# Side-chain swaps in an antibody Fv against Snapin

The target was Snapin, a SNARE-associated protein. The site lay on its helices, where small and aliphatic side chains sat among charged and polar ones.

Snapin sequence: MAATAGLSSPAGPVDRDVFAEGLLEFLRPAVGQLDSHVHAVRESQVELREHIDSLAAELCRINEDQKVALDLDPYVKKLLNARRRVVLVNNILQNAQERLRRLSHSVGKETARRKAFLDTSSNYPHSSPSK

Starting Fv: VH: EVQLQESGPSLVKPSQTLSLTCSVTGDSSSYDSWNWIRKFPGNKLEYMGYIDYDDYIDYNPSLESRISITRDTSKNQYYLQLNSVTTEDTATYFCARTNIFLYLDYWGQGTTLTVSS VL: QAVVTQESALTTSPGETVTLTCRSSTGAVTTGNYANWVQEKPDHLFTGLIGGTSNRLPGVPARFSGSLIGDKAALTITGAQTEDEAIYFCALEYNLLFVFGGGTKLTVL

Backbone model:
């Protein structure tokens, strides 16, 4: 017993198929929305790396042009360390996005298979239609 | 300007460890990274790995069990070790610099290594 | 592991414009792959040309330019010269590690 319509299991294949269809309808948009958010975060991480590179370049130019002994080297190294971490996080996000893409494909295949089965059942001429 | 030169043995027997040195001269930056790349017979390049300005290291996953990259900052030298070599490790080995923007700009002349019994 | 693909060979003539391409097996090449282009001349003389997709390295002639064209990284030589006869490799960055293409042998006749 694992249904949200109470803990009772549906007795027939049509009841189980309606429950499975409802679950697939919930999962498909949720997975799609999550994939979209991960993509947006990944794009933001690429842009962040470019800003870090720009800032590091400016600090290096200032540090080289500076006649006063202001040492910006530790700050440049902190920026380069942050850049490395941004890229490594992006790898984790890319792996998550690949997993979401595979899940979205599986949900799409199962939805199409269930729809084809339900259409065949509703075309049954001598049986009562699913309710 | 930066100059890189690889050195090491030209012949190694199977199952031994390859050890190469990259010597760097000229105006290197404290933000540079140092890479090892090899070119096989047939003109295929393989990126092997790098050591960063702060000793962070990463390797091509295909080599990770056999490769070690280290450095001696007092000598401005970078070292490659590759364990358990086979004839498939026969290649010309290069060291190369990536600048602060991670662009591959300067390369060494390469040193050719043959693995045979 | 990603596979990076280039034309095996191209032929051009002095003064013509030629474009070399670089494709990734993982999808479209974007600025997030920070494409590098390197030139190999005889005897193992490697020189960096382009980094970060389009940034020409110091000392590289202005006729070399980098870009994205469609789903690929591209190296364009505008007004090719006989000394540009060489092998050109692209390298794409994946998680701070490079993957090289197979190289394009450019012949300038």
């Amino acid at each position: 017993m694992a249904a949200t319509a109470g803990l009772s299991s549906p007795a027939g294949p049509v009841d189980r198929d309606v429950f499975a269809e409802g679950l697939l309808e919930f999962l498909r948009p949720a997975v799609g929305q999550l994939d979209s958010h991960v993509h947006a975060v990944r794009e933001s991480q690429v842009e962040l790396r470019e800003h870090i590179d720009s800032l590091a370049a400016e600090l290096c130019r200032i540090n080289e042009d500076q006649k006063v002994a202001l040492d910006l080297d530790p700050y440049v190294k902190k920026l380069l360390n942050a850049r490395r971490r941004v890229v490594l996080v992006n790898n984790i996000l890319q792996n998550a996005q690949e997993r979401l893409r595979r899940l979205s494909h599986s949900v799409g295949k199962e939805t199409a298979r269930r729809k084809a089965f339900l259409d065949t059942s509703s075309n049954y001429p001598h049986s009562s239609p699913s309710k | 300007e930066v100059q890189l030169q690889e050195s090491g043995p030209s012949l190694v027997k199977p199952s031994q460890t390859l050890s190469l040195t990259c010597s760097v001269t000229g105006d290197s930056s404290s933000y540079d990274s140092w890479n090892w790349i090899r070119k096989f017979p047939g003109n295929k390049l393989e990126y092997m790995g790098y050591i960063d300005y702060d000793d962070y290291i990463d390797y091509n996953p295909s080599l990770e069990s056999r490769i070690s990259i280290t450095r001696d900052t007092s000598k401005n030298q970078y070292y490659l070790q590759l364990n358990s070599v086979t004839t498939e490790d026969t290649a010309t080995y290069f060291c190369a610099r990536t600048n602060i923007f991670l662009y591959l700009d300067y390369w060494g002349q390469g040193t050719t290594l043959t693995v045979s019994s | 592991q990603a596979v990076v693909t280039q034309e095996s060979a191209l032929t051009t003539s002095p003064g013509e414009t030629v474009t070399l391409t670089c494709r990734s097996s993982t999808g479209a090449v974007t600025t997030g792959n920070y494409a590098n282009w390197v030139q190999e001349k005889p005897d193992h003389l490697f020189t960096g040309l382009i980094g970060g997709t389009s940034n020409r390295l110091p000392g590289v002639p202005a006729r070399f330019s980098g870009s994205l064209i469609g789903d690929k990284a591209a190296l364009t030589i505008t007004g090719a010269q006989t000394e540009d006869e060489a092998i050109y490799f692209c390298a794409l960055e994946y998680n701070l590690l490079f993957v090289f293409g197979g190289g394009t042998k450019l012949t300038v006749l």

All structures were computed, and each effect came from comparing predicted interfaces, not from measurement. Binder residues are marked HC (heavy chain) or LC (light chain) and numbered sequentially along each chain; unmarked residues are Snapin's. Each design was built on the best so far, called the reference, initially the starting Fv.

## Around Snapin Leu80 and Arg84

Design 1 combined HC p.Tyr56Phe with LC p.Leu96Phe. Both old side chains lay against Arg84, and the leucine also met Val87. Of the two designs, the better predicted binder was the reference. HC Phe56 kept its contact and LC Phe96 added Arg49 and Arg83, but HC Leu102 lost Arg83. The larger LC side chain may have crowded its neighbour.

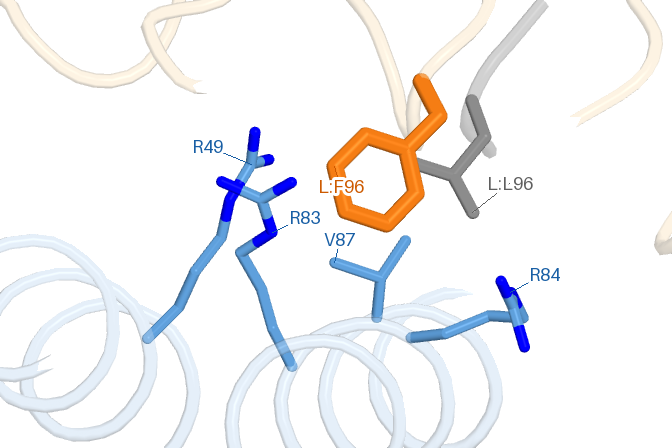
LC p.Leu96Phe is shown with Arg49, Arg83, Arg84 and Val87, the old side chain gray, the new one orange and Snapin's residues blue. These views use one predicted model apiece and draw its polar contacts as dashes; only those that persist from model to model count as bonds in the text.

Design 2 carried HC p.Ser30Thr and HC p.Ile100Arg. The serine grazed Asp73 and Lys77; the isoleucine rested on Leu80, its backbone hydrogen-bonded to Arg83. The swaps rendered the Fv far less potent in predicted binding. HC Thr30 made no lasting contact, while HC Arg100 kept the backbone bond, reached Cys60 and formed a salt bridge with Asp73. That bridge probably could not repay placing a charge in a hydrophobic patch.

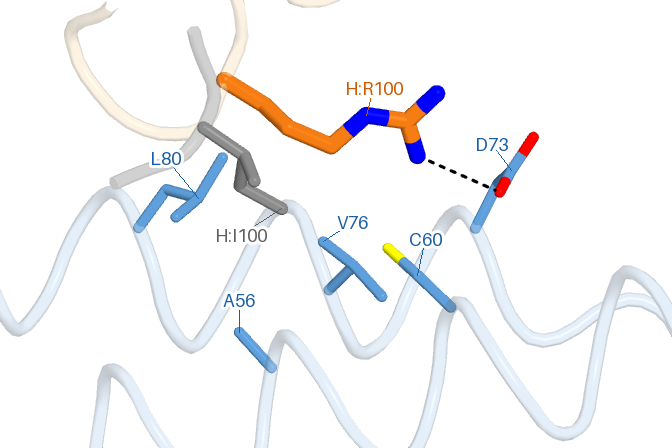
HC p.Ile100Arg is shown with Ala56, Cys60, Asp73, Val76 and Leu80.

Design 3 paired HC p.Tyr53Ser with LC p.Tyr34Pro. HC Tyr53 contacted Lys77 and Leu80 and hydrogen-bonded to the backbone of Lys77 and Asn81; LC Tyr34 leaned on Arg49. With the reference as baseline, the pair raised predicted affinity and was carried forward. HC Ser53 had no stable partner, LC Pro34 only brushed Arg49, and HC Asp54 lost its salt bridge with Arg84. However, LC Asn33 gained a hydrogen bond to Gln94, and LC Asn95 reached Leu88. Shedding bulk may have let the Fv settle differently, though neither swap was tested alone.

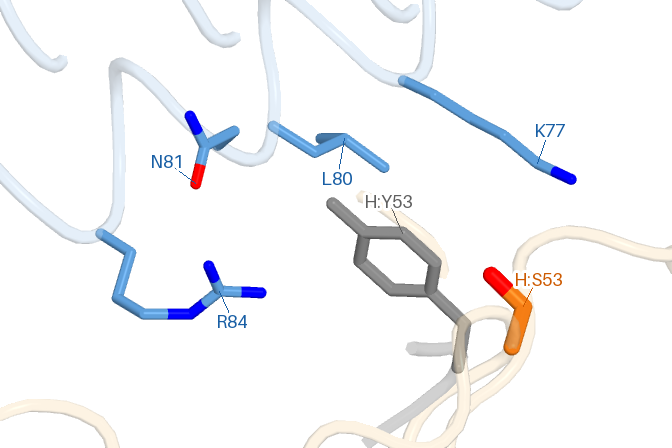
HC p.Tyr53Ser is shown with Lys77, Leu80, Asn81 and Arg84.

Design 4 introduced HC p.Tyr56Arg and LC p.Thr26Ser. The tyrosine lay on Arg84; the threonine hydrogen-bonded to Gln94 and touched Glu98. Relative to the reference, binding was predicted to be about the same, and neither swap was kept. HC Arg56 hydrogen-bonded to Asn81 but brought positive charge beside Arg84, while LC Ser26 made only glancing contacts. Gains and losses perhaps cancelled.

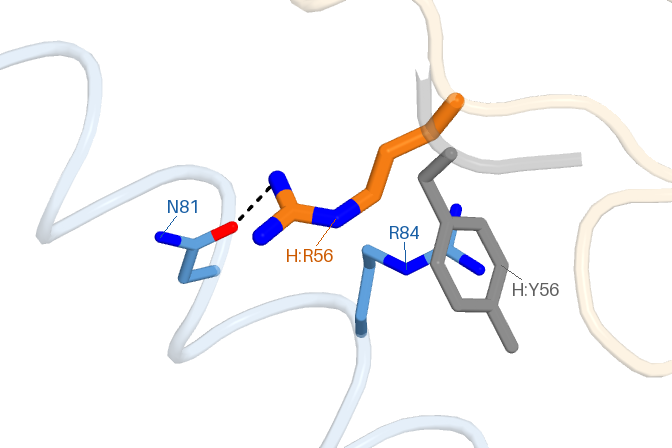
HC p.Tyr56Arg is shown with Asn81 and Arg84.

## Snapin Arg49 and the patch around Cys60

Design 5 made HC p.Ile57Thr, at a position without stable contact, and LC p.Glu93Gln, where the glutamate formed a salt bridge with Arg49. Between variant and reference, the better modelled binder was the reference. HC Thr57 remained unengaged, and LC Gln93 merely skimmed Arg49 and Val87. Losing the charge pair was the likeliest cause.

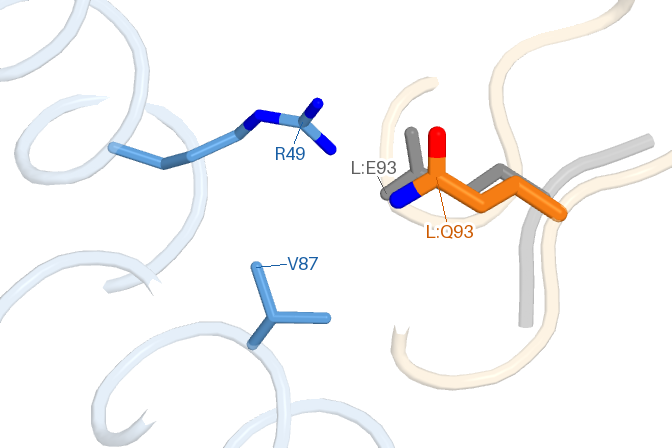
LC p.Glu93Gln is shown with Arg49 and Val87.

Design 6 joined HC p.Tyr31Thr to LC p.Leu96Ser. The tyrosine spanned Cys60, Asp73, Val76 and Lys77, hydrogen-bonding to Asp73; the leucine covered Arg84 and Val87. The swaps made the Fv a far weaker predicted binder. No reliable pose emerged, so new contacts could not be read. Both smaller, polar replacements plausibly gave up needed packing surface.

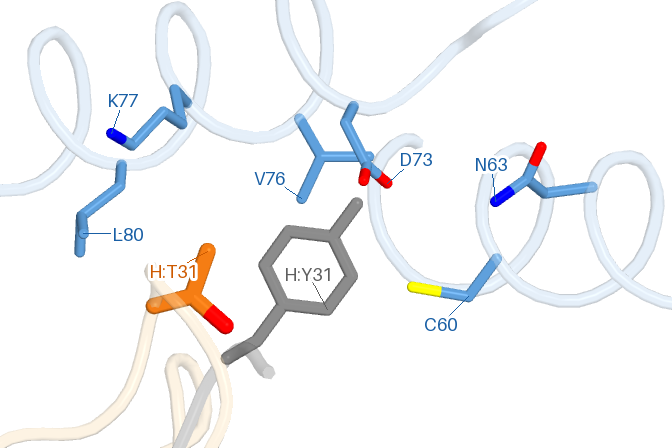
HC p.Tyr31Thr is shown with Cys60, Asp73, Val76 and Lys77.

Design 7 held HC p.Ser29Glu and HC p.Ile100Pro. The serine grazed Glu64; the isoleucine now met Ala56, Ala57 and Leu80, with its backbone bonded to Arg83. Against the reference baseline, computed affinity fell steeply. The complex could not be placed with confidence. Proline, which restricts the backbone and lacks an amide hydrogen, may have disturbed the loop, and the glutamate may have repelled Glu64.

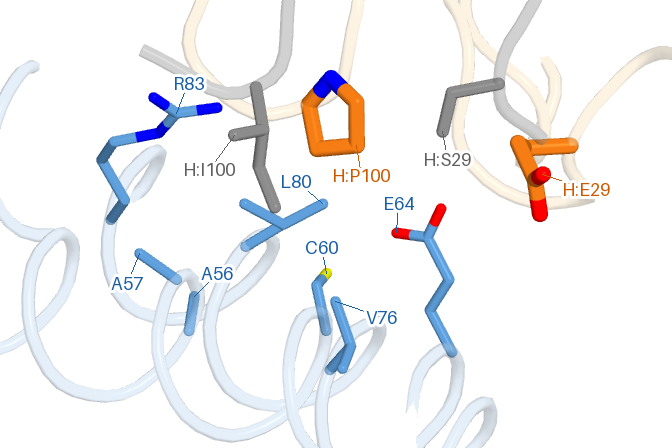
HC p.Ile100Pro and HC p.Ser29Glu are shown with Ala56, Ala57, Glu64, Leu80 and Arg83.

## CDR-L1 and its surroundings

Design 8 combined LC p.Gly32Leu and LC p.Tyr94Ser. The glycine scarcely reached Val46 and Asn90, and the tyrosine rested on Gln94. Relative to the reference, this variant was expected to bind worse. LC Leu32 engaged Val46, Arg49 and Asn90, but LC Ser94 and LC Asn33 both lost hold of Gln94. That loss may have outweighed the added packing.

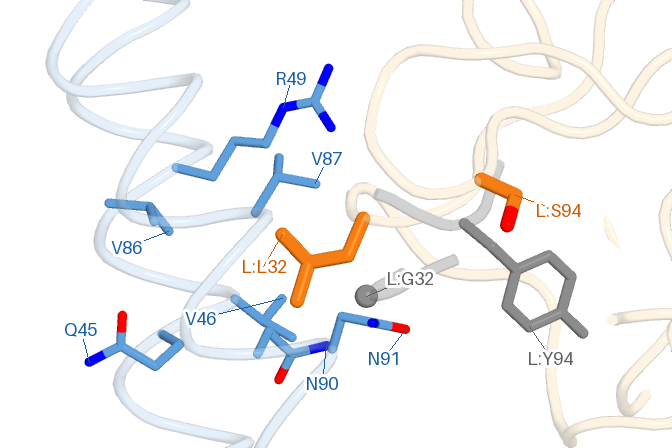
LC p.Gly32Leu and LC p.Tyr94Ser are shown with Val46, Arg49, Asn90 and Asn91.

Design 9 paired HC p.Asp58Gly with the reversion LC p.Pro34Tyr. The aspartate had no regular partner, and the proline brushed Arg49. Of variant and reference, neither was the better predicted binder, so the reference stood. The pose shifted: LC Tyr34 hydrogen-bonded to Asp53 and HC Asp54 regained Arg84, while the Gln94 and Leu88 contacts from design 3 disappeared. This looked like an even trade, suggesting that the proline was not essential.

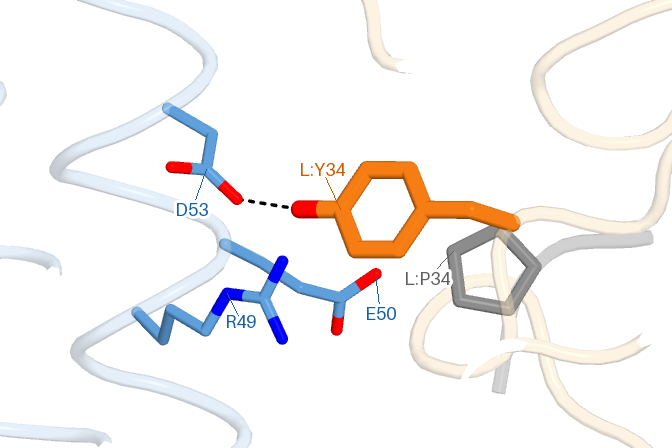
LC p.Pro34Tyr is shown with Arg49, Glu50 and Asp53, the old binder laid onto the new pose.

Design 10 carried HC p.Tyr31His and LC p.Pro34Phe. The tyrosine bonded to Asp73 amid Cys60, Val76 and Lys77; the proline sat at the fringe of Arg49. The pair left the Fv far less potent in modelled binding. There was no trustworthy pose. Since a similar ring had been tolerated at LC position 34, suspicion fell on the histidine, which is shorter and more polar than tyrosine.

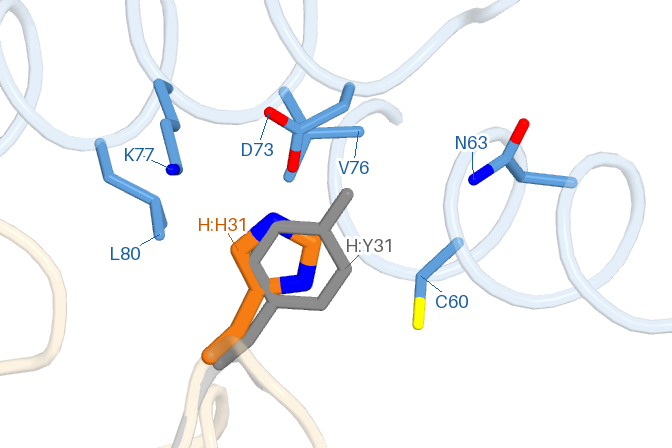
HC p.Tyr31His is shown with Cys60, Asp73, Val76 and Lys77, the variant laid onto the earlier pose.

## CDR-L3 and the neighbouring loops

Design 11 made LC p.Asn95Asp and LC p.Leu96Tyr. The asparagine touched Leu88 and Asn91, the leucine Arg84 and Val87. Taking the reference as baseline, the swaps sharply lowered predicted affinity. The binding mode was left uncertain. A charge beside Leu88, an oversized ring like that in design 1, or both could have been responsible.

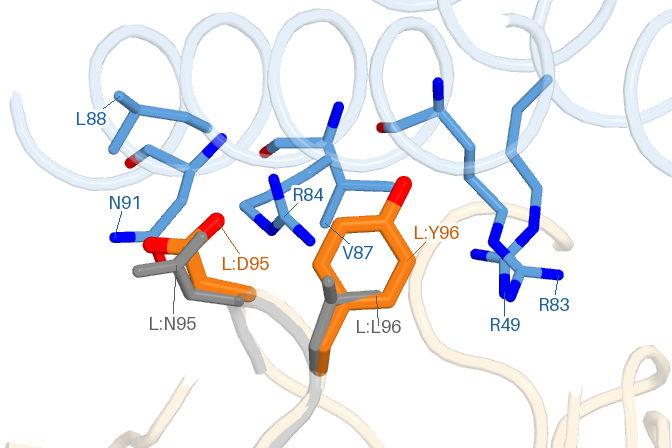
LC p.Asn95Asp and LC p.Leu96Tyr are shown with Arg84, Val87, Leu88 and Asn91, the variant laid onto the earlier pose.

Design 12 introduced LC p.Thr26Ile and LC p.Asn95Leu. The threonine engaged Gln94 and Glu98, the asparagine Leu88 and Asn91. Predicted binding was about the same as for the reference, which stayed. LC Ile26 lacked the hydrogen bond to Gln94, LC Leu95 kept the asparagine's partners, and HC Ser29 gained a hydrogen bond to Glu64. Neither replaced polar group seemed indispensable.

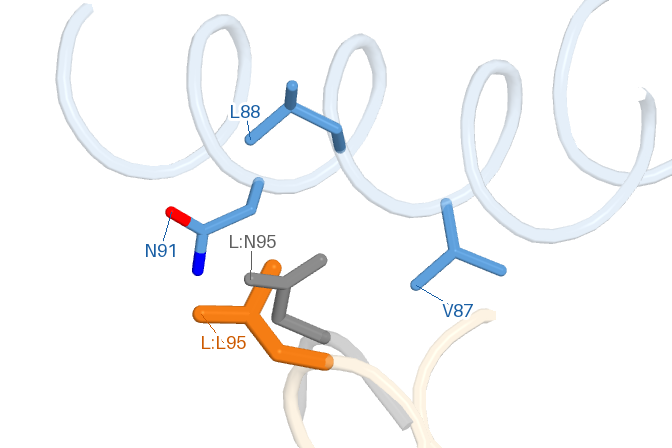
LC p.Asn95Leu is shown with Val87, Leu88 and Asn91.

Design 13 joined HC p.Phe101Met to LC p.Glu93Asp. The phenylalanine lay across Asp53 and Ala57, and the glutamate paired with Arg49. Of the two designs, the reference was the better computed binder. LC Asp93 preserved the salt bridge, but HC Met101 retained only Ala57, and LC Leu96 lost Arg84. The missing ring or the acid's shorter reach may have unsettled the fit.

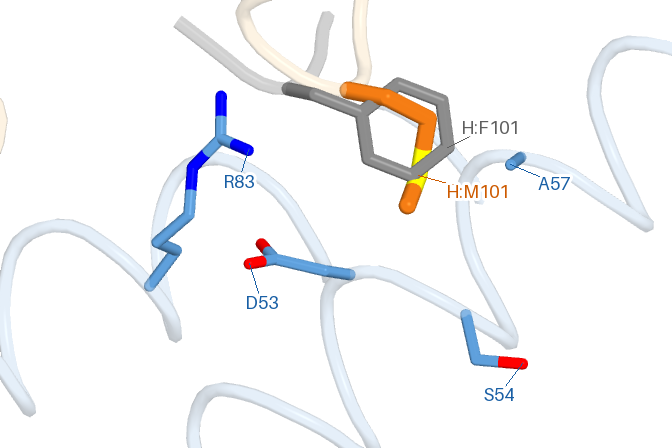
HC p.Phe101Met is shown with Asp53, Ser54, Ala57 and Arg83.

Design 14 combined HC p.Tyr56Phe with LC p.Asn33Met. The tyrosine rested on Arg84, and the asparagine hydrogen-bonded to Gln94. The swaps rendered the Fv less potent in predicted binding. HC Phe56 still met Arg84, whereas LC Met33 found no lasting partner. The lost Gln94 bond was a plausible cause, although the tyrosine hydroxyl, also absent in design 1, might have mattered.

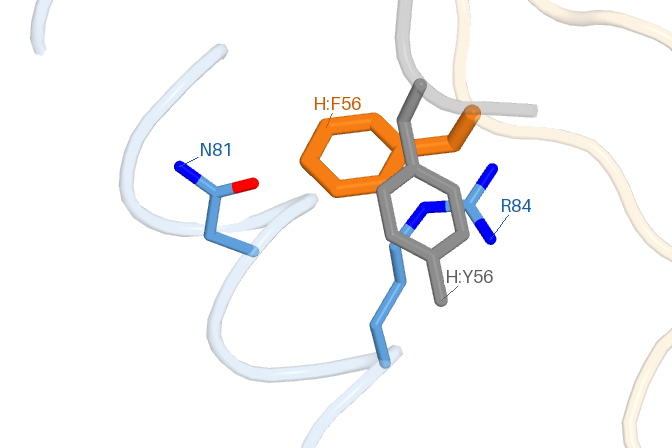
HC p.Tyr56Phe is shown with Asn81 and Arg84.

Design 15 carried HC p.Leu102Tyr and LC p.Leu96Glu. HC Leu102 touched Arg83, and LC Leu96 covered Arg84 and Val87. From the reference baseline, expected affinity dropped greatly. No dependable pose was found. Despite the nearby arginines, glutamate probably suited Val87 poorly, and the tyrosine may have been too bulky.

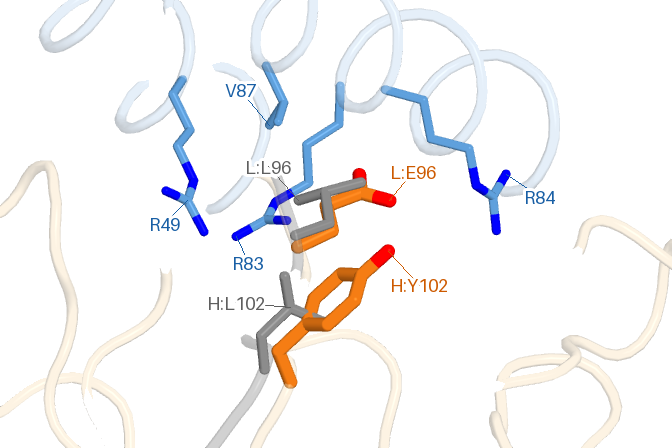
LC p.Leu96Glu and HC p.Leu102Tyr are shown with Arg49, Arg83, Arg84 and Val87.

Design 16 paired LC p.Thr31Lys with LC p.Asn95Gly. The threonine hydrogen-bonded to Glu50, and the asparagine lay against Leu88 and Asn91. Relative to the reference, the variant was predicted to bind better, and both swaps were kept. LC Lys31 only grazed Val46 and Glu50, the LC Gly95 backbone hydrogen-bonded to Asn91, and LC Leu96 extended to Leu88. Glycine's flexibility may have let the loop sit closer, though its share was not isolated.

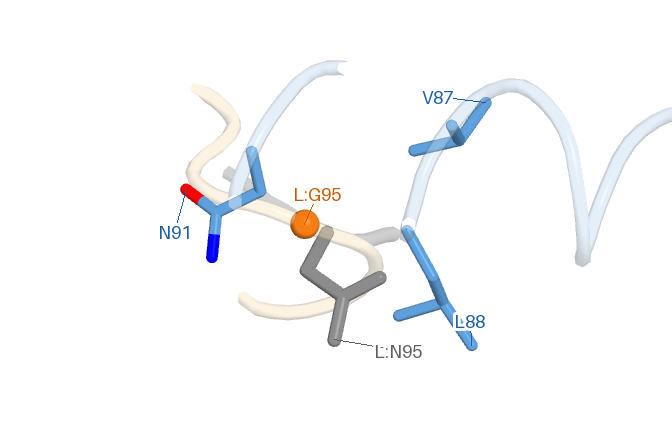
LC p.Asn95Gly is shown with Val87, Leu88 and Asn91.

## The whole interface

Design 16 was the best overall, carrying HC p.Tyr53Ser, LC p.Thr31Lys, LC p.Tyr34Pro and LC p.Asn95Gly. Its interface was modelled confidently, and its predicted binding was far better than the starting Fv's.

Final Fv: VH: EVQLQESGPSLVKPSQTLSLTCSVTGDSSSYDSWNWIRKFPGNKLEYMGYIDSDDYIDYNPSLESRISITRDTSKNQYYLQLNSVTTEDTATYFCARTNIFLYLDYWGQGTTLTVSS VL: QAVVTQESALTTSPGETVTLTCRSSTGAVTKGNPANWVQEKPDHLFTGLIGGTSNRLPGVPARFSGSLIGDKAALTITGAQTEDEAIYFCALEYGLLFVFGGGTKLTVL

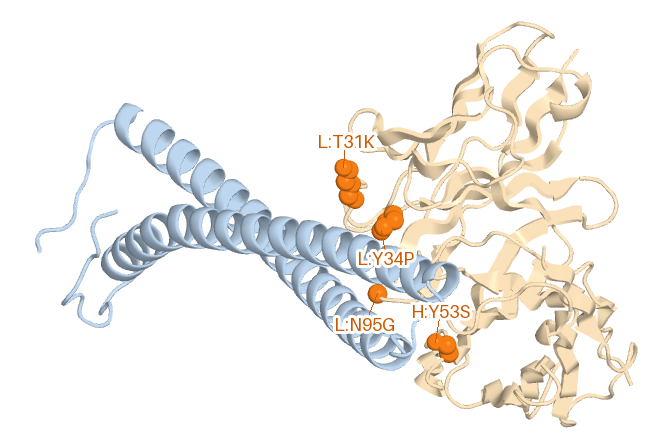
The final complex is shown with Snapin pale blue, the Fv pale orange and the side chains changed from the start as orange spheres.

Because swaps came in pairs, preferences at single positions remained inferences. The predictions favored tyrosine at HC 31 against Cys60, Asp73 and Val76, and a hydrophobic CDR-H3: HC Ile100 on Leu80, HC Phe101 on Asp53 and Ala57, and HC Leu102 on Arg83. They favored glutamate at LC 93 for Arg49 and a medium aliphatic side chain at LC 96 for Val87. HC Asp52 and HC Tyr56 held Arg84, while LC Asn33 and LC Tyr94 held Gln94. Small residues at HC 53 and LC 95 accompanied the gains.

The predictions disfavored designs that shrank HC Tyr31, put arginine or proline at HC 100, neutralized LC Glu93, or made LC 96 aromatic, polar or charged. New contacts gained at the expense of these positions did not improve predicted binding.